The target was the bacterial putative hydrolase YcaC.

Target sequence: MHAAAFTPENSAMLLIDHQTGTMAWTHSHDINLVKQNALKLARIAQALGLPTVLTSSMEEHVQGPLIPELEQLLPEAFAARIKRPGIVNAMHHKGFNDAVKATGRKKLFVAGITTEICVTFPVLQMLEEGYEVQVSADASSSYTKYGNKLALRRMENAGAIITTVDQIISELAIDWTSPNGQKLMAILGYQ

Starting minibinder sequence: MTLDEILDGHSKAGREKNKELVGDKEDLSDEQMIEYDRAMAPIMEAFRAMYVDMLKENGLIKN

Computed backbone of the complex, before any changes:
């Protein structure tokens, strides 16, 4: 616990496959709440200027495009998004792996669709490559509740921190009276 | 049907099935999760079909 905390200066945001079709096929969570939470992560990244990698899988197929609000909030990250083919482990896609390294950050916040596939496998690889990883469970979704639970347990057993959007906000604020804390207070909380 | 309507319907169906199976309860057992997952599978397939139809109707994929 006393390990160096994730801060705005040492962390990056990775949002994996929040795509309209892919999200519509999951039912581990209320998908509208997952969408709202993913957009909170995007707002955190925007407000703090976190290096951000957006990525999609097969977005010209039934999986569909990234939810359009991501372009509105993070236009540069959206323009640079990594469009993967069907590779399951995004860290085995050279473009995505290179983009993660290009952040220059070793502390990664991750969320995505699905928890059990396109989040789990790159997270396991990130941990193996020496990154510290926090997974936002409430900004992720999977096909099944049971598969989602087992995926989160697998990542936690491998060394990932399983967290929530509000915990991420609180950790990055450090001090609510700071300039960053004030920016984050507008995002904090909600239903 | 629009994408937003499909997602709203999907979200509502999940909440209703969860309430039907486990009430307003928070912590689900493994058995309750599996029961929910089984009940939702055909509902999810219906929403997937609506999504695919919406894409075809809007010319976003081919038949």
């Amino acid at each position: 616990m006393h390990a160096a905390a994730f801060t705005p200066e040492n962390s990056a945001m990775l949002l994996i496959d929040h795509q309209t079709g892919t999200m519509a096929w999951t039912h581990s969570h209320d998908i509208n709440l997952v969408k709202q939470n993913a957009l909170k992560l995007a707002r955190i990244a925007q407000a703090l200027g976190l290096p951000t990698v957006l990525t999609s899988s097969m977005e010209e197929h039934v999986q569909g495009p990234l939810i359009p609000e991501l372009e509105q909030l993070l236009p540069e990250a959206f323009a640079a998004r990594i469009k993967r083919p069907g590779i399951v482990n995004a860290m085995h896609h050279k473009g995505f792996n290179d983009a993660v390294k290009a952040t220059g950050r070793k502390k990664l916040f991750v969320a995505g669709i699905t928890t059990e596939i396109c989040v789990t496998f790159p997270v396991l690889q990130m941990l193996e490559e020496g990154y510290e990883v926090q997974v936002s469970a409430d900004a992720s979704s999977s096909y099944t509740k049971y598969g989602n639970k087992l995926a989160l347990r697998r990542m936690e057993n491998a060394g990932a921190i399983i967290t929530t959007v509000d915990q991420i906000i609180s950790e990055l604020a450090i001090d609510w009276t700071s300039p960053n804390g004030q920016k984050l207070m507008a995002i904090l909380g909600y239903q | 049907m629009t994408l937003d309507e499909i997602l709203d319907g999907h979200s509502k169906a999940g909440r209703e099935k969860n309430k039907e199976l486990v009430g307003d309860k928070e912590d689900l057992s493994d058995e309750q999760m599996i029961e929910y997952d089984r009940a939702m599978a055909p509902i999810m397939e219906a929403f997937r079909a609506m999504y695919v139809d919406m894409l075809k109707e809007n010319g976003l994929i081919k038949n």

All structures and effects on binding described here were predicted computationally, not measured in the laboratory.

The binder replacement M40E scored below the starting design, which remained the parent. M40, in the binder's second helix, had rested against target H27. The variant could not be placed reliably on the target, but the result suggested that a charged carboxylate was a poor substitute for a nonpolar chain beside this ring.

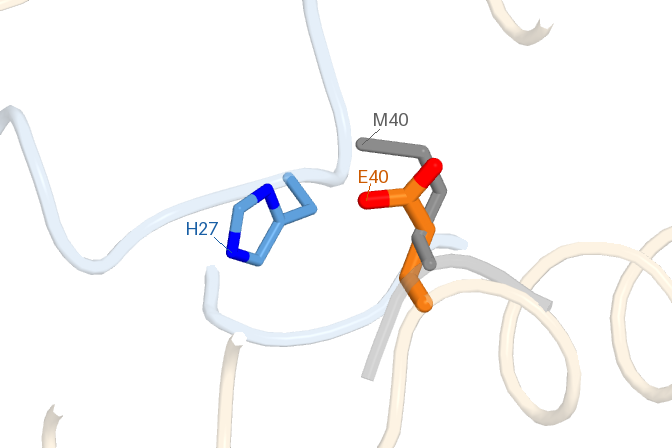
M40E beside target H27, with the old side chain in gray, the new one in orange and the target residue in blue. Each close-up shows one of several predicted models, with close polar atoms joined by dashes; the text follows the consensus of the predictions, so the two can differ.

I34A, also in the second helix, gave a poorer predicted binder. The parent's I34 lay against target Y146, and the lone methyl group of alanine probably could not cover that aromatic ring. The variant's own contacts were uncertain.

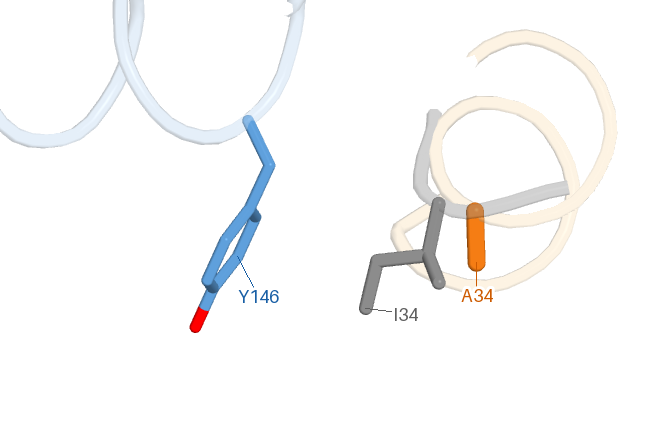
I34A shown with target Y146.

M40Q underperformed the parent in silico and yielded no dependable binding geometry. Glutamine is uncharged and close to methionine in length, so the two replacements at this position together suggested that the contact with target H27 favored a nonpolar side chain.

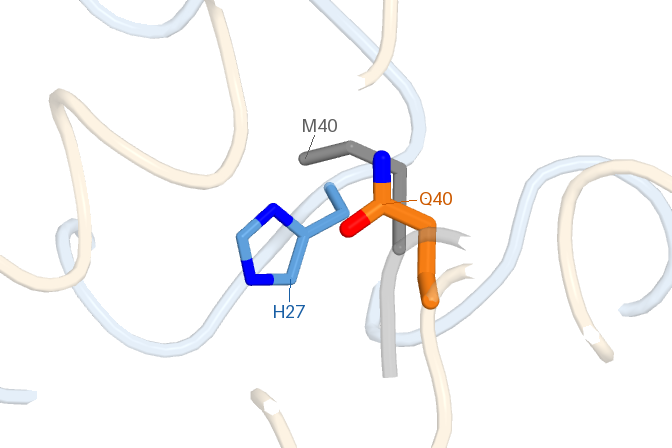
M40Q shown with target H27.

With R48F, the design was expected to be a stronger binder. R48, in the second helix, had packed only against target W25, whereas phenylalanine also reached G21, A24 and V62. An uncharged ring plausibly suited this largely nonpolar patch better than arginine did. Binder Y51 also gained a hydrogen bond to the backbone of target V62. This variant became the parent.

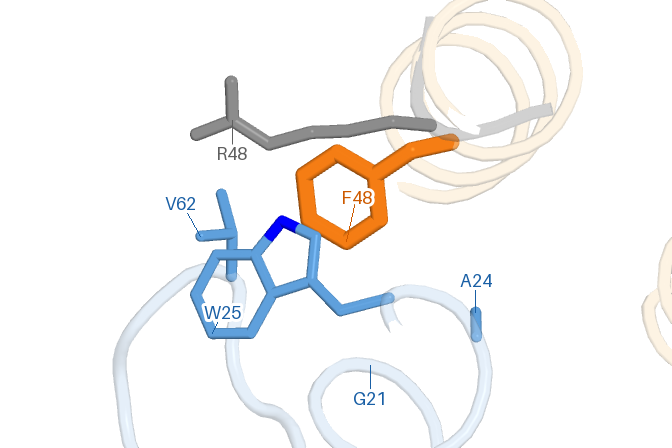
R48F among target G21, A24, W25 and V62.

H10S scored far below the new parent. From the first helix, H10 had hydrogen-bonded to the backbone of target T26 and leaned on H27. Serine can also form hydrogen bonds, but was probably too short to fill either role, although no reliable complex was obtained to confirm this.

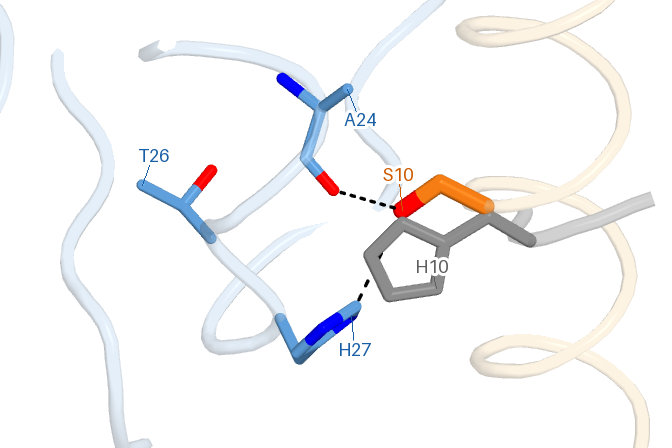
H10S near target A24, T26 and H27.

The S11R variant was a poorer predicted binder. The hydrogen bond from S11 to target D30 gave way to simple packing against D30 and N32. Binder R15 also lost its salt bridge to target D30, and binder F48 lost contact with target G21 and A24. Despite its complementary charge, the long arginine apparently disturbed the polar arrangement around the aspartate.

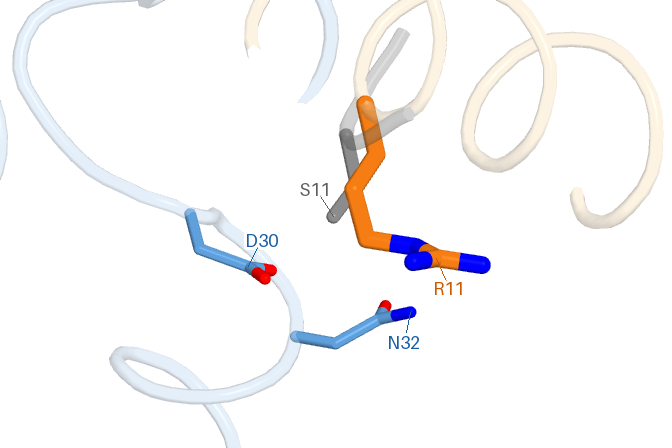
S11R with target D30 and N32.

M44T, in the second helix, underperformed in silico. Methionine had contacted target W25, H27 and Y143, while threonine only grazed W25 and H27. In addition, binder F48 no longer reached target G21 and A24, and binder Y51 lost its bond to the target V62 backbone. Either shorter reach or added polarity could have been responsible.

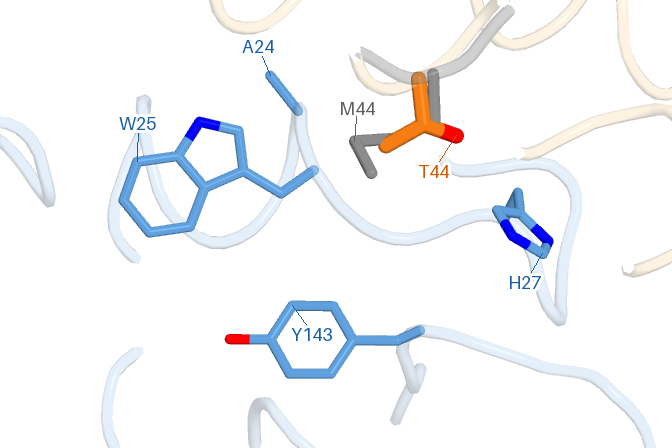
M44T with target A24, W25, H27 and Y143.

M44V scored about level with the parent and was not carried forward. Valine stayed packed against target W25 and H27 without reaching Y143, so that contact appeared dispensable. Because valine and threonine are similar in shape, the threonine penalty more likely came from placing a hydroxyl against these rings than from shortening the side chain.

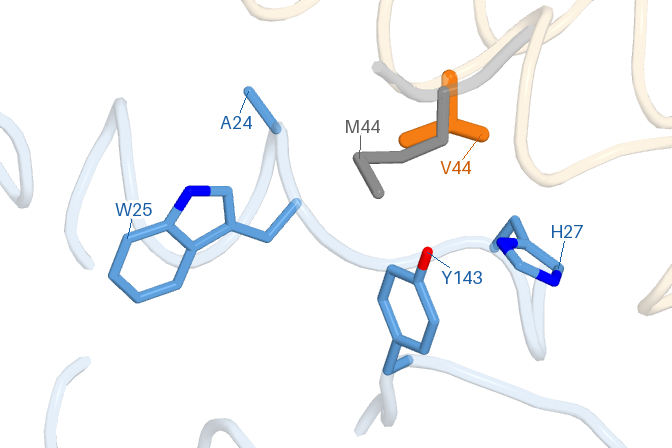
M44V with target A24, W25, H27 and Y143.

Y36S was expected to be a weaker binder. The second-helix tyrosine had packed against target H27 and K145 and hydrogen-bonded to the H27 backbone, whereas serine merely brushed K145. Binder D8 also lost its bond to target N32, and binder F48 lost part of its packing. New contacts, including a hydrogen bond from binder N18 to target K145, apparently could not replace a ring spanning two target segments.

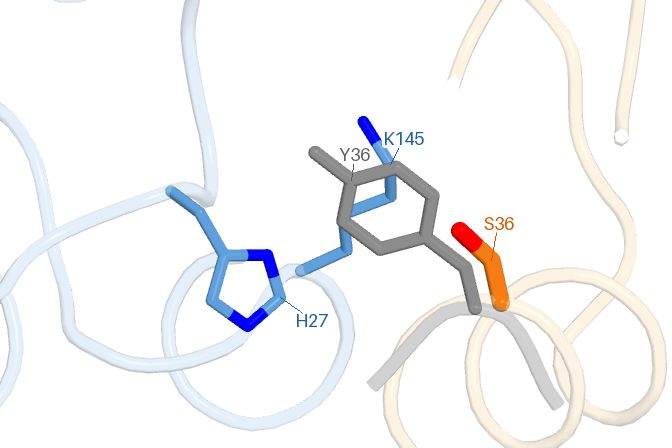
Y36S with target H27 and K145.

Y51G scored below the parent. Late in the second helix, Y51 had covered target T20 and G21 and hydrogen-bonded to T20 and the backbones of G21 and V62. Glycine made no consistent contact and may also have loosened the helix. Binder V52 now touched target V62, and binder I61 met target E60 and H61, without making up the difference.

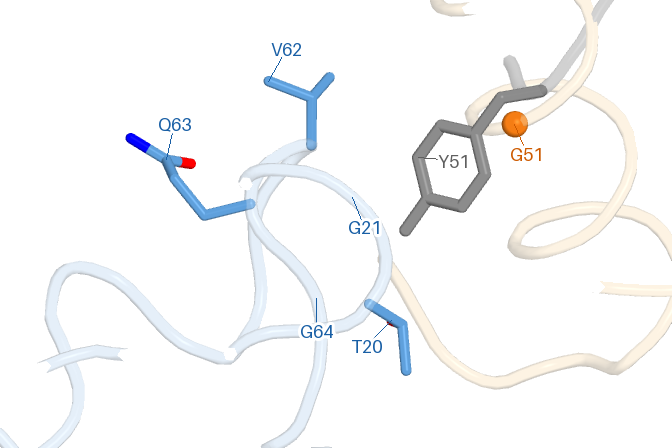
Y51G near target T20, G21, V62, Q63 and G64.

F48I produced a poorer predicted binder than the parent. Like the original arginine, isoleucine touched only target W25, giving up G21, A24 and V62, although binder L55 picked up contact with V62. Nonpolar character alone thus seemed insufficient at position 48, where the breadth of the phenyl ring probably mattered.

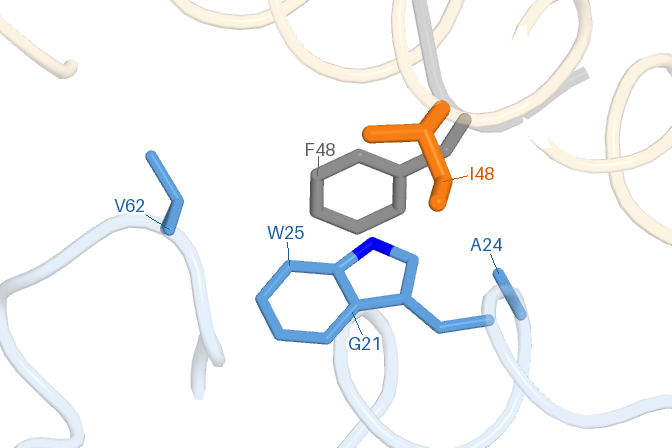
F48I among target G21, A24, W25 and V62.

D37Y underperformed in silico by a wide margin. D37, in the second helix, had sat against target T144 and K145 and hydrogen-bonded to the backbones of K145 and Y146. These residues begin a target helix, where exposed amide groups generally favor a carboxylate. The variant had no trustworthy placement, but a bulky, neutral tyrosine was unlikely to reproduce this capping arrangement.

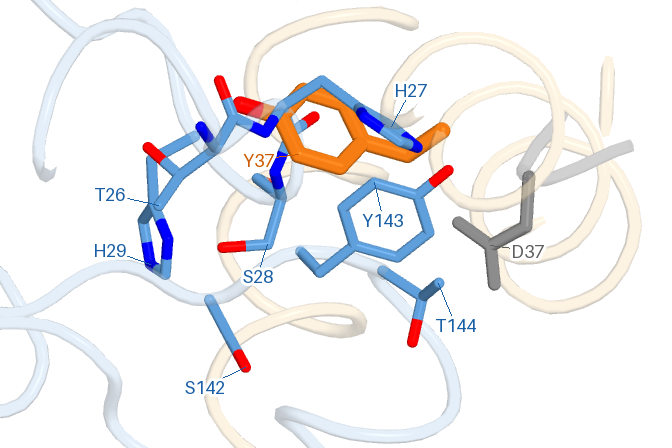
D37Y overlaid on the parent's pose, with target T26, H27, S28, H29, S142, Y143 and T144.

With Y51E, a weaker binder was expected. Glutamate touched target T20 and A24 but kept none of the tyrosine's hydrogen bonds. Added contacts from binder H10 to target A24 and from binder V52 to target V62 did not compensate. Together with Y51G, this suggested that the site favored a ring bearing a hydroxyl.

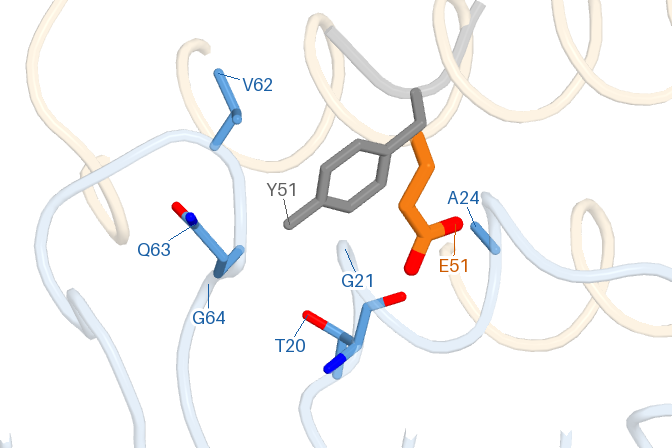
Y51E near target T20, G21, A24, V62, Q63 and G64.

M33I performed much like the parent in silico and was not retained. Isoleucine still met target K145 and Y146 but no longer K149, and binder D30 and I34 lost their packing against target Y146. Position 33 appeared to tolerate another nonpolar shape. The contacts did not explain why losing the I34 contact was harmless here when I34A had been costly.

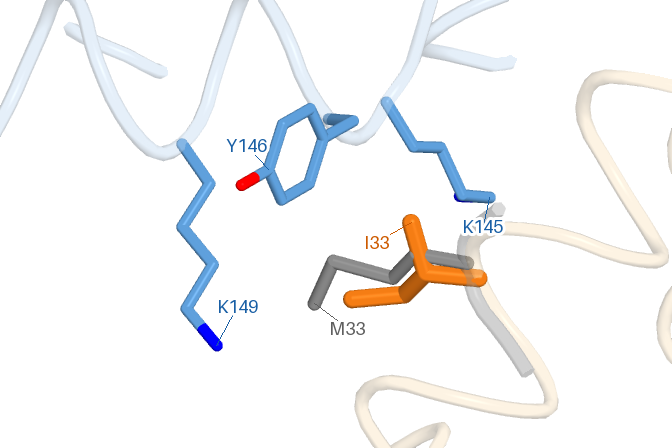
M33I with target K145, Y146 and K149.

D37S was a much poorer predicted binder, and its position on the target was unresolved. Since a small replacement fared badly as well as a large one, crowding alone could not account for the sensitivity of position 37. The likelier common cause was loss of the carboxylate that engaged the backbones of target K145 and Y146.

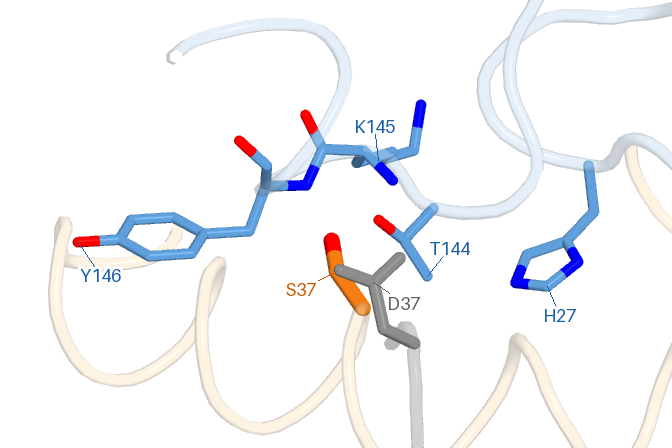
D37S overlaid on the parent's pose, with target H27, T144, K145 and Y146.

L7Y scored far above the parent and was kept. In the first helix, tyrosine preserved the leucine's packing against target A24 and I31, extended it to T20 and hydrogen-bonded to the T20 backbone. The ring probably maintained the nonpolar fit while carrying a hydroxyl to a backbone group that leucine could not engage.

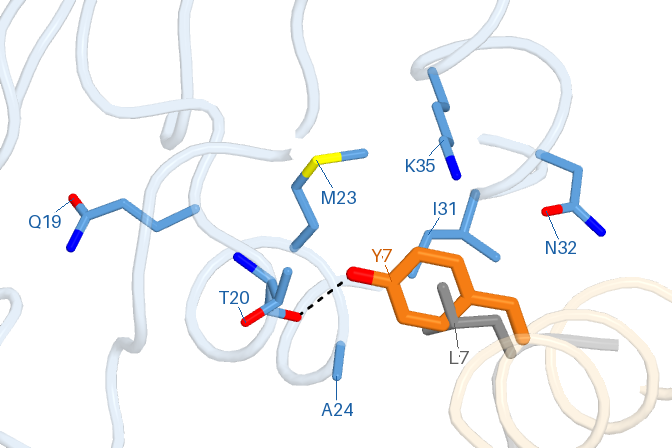
L7Y among target Q19, T20, M23, A24, I31, N32 and K35.

The best design overall was L7Y+R48F, which had a confidently modelled interface and was expected to be a much stronger binder than the starting design.

Final sequence: MTLDEIYDGHSKAGREKNKELVGDKEDLSDEQMIEYDRAMAPIMEAFFAMYVDMLKENGLIKN

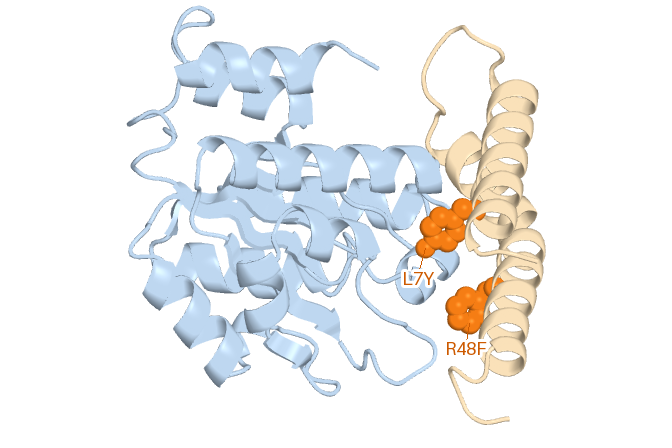
The final complex, with the target in pale blue, the binder in pale orange and the Y7 and F48 side chains as orange spheres.

Overall, the predictions favored aromatic binder residues over the target surface formed by T20, G21, A24, W25, I31 and V62: phenylalanine at 48 for broad packing, and tyrosines at 7 and 51 for packing combined with backbone hydrogen bonds. They depended most sharply on binder D37, at the start of the target helix bearing K145 and Y146, and on binder H10, at the target loop containing T26 and H27. They also preferred tyrosine at 36 to span target H27 and K145, and a small hydrogen-bonding serine at 11 beside target D30.

Nonpolar side chains suited binder positions 33, 34, 40 and 44, with isoleucine tolerated at 33 and valine at 44. The predictions disfavored polar replacements at 40 and 44, truncation at 34, arginine at 11, loss of the ring at 10, 36, 48 or 51, and removal of the carboxylate at 37.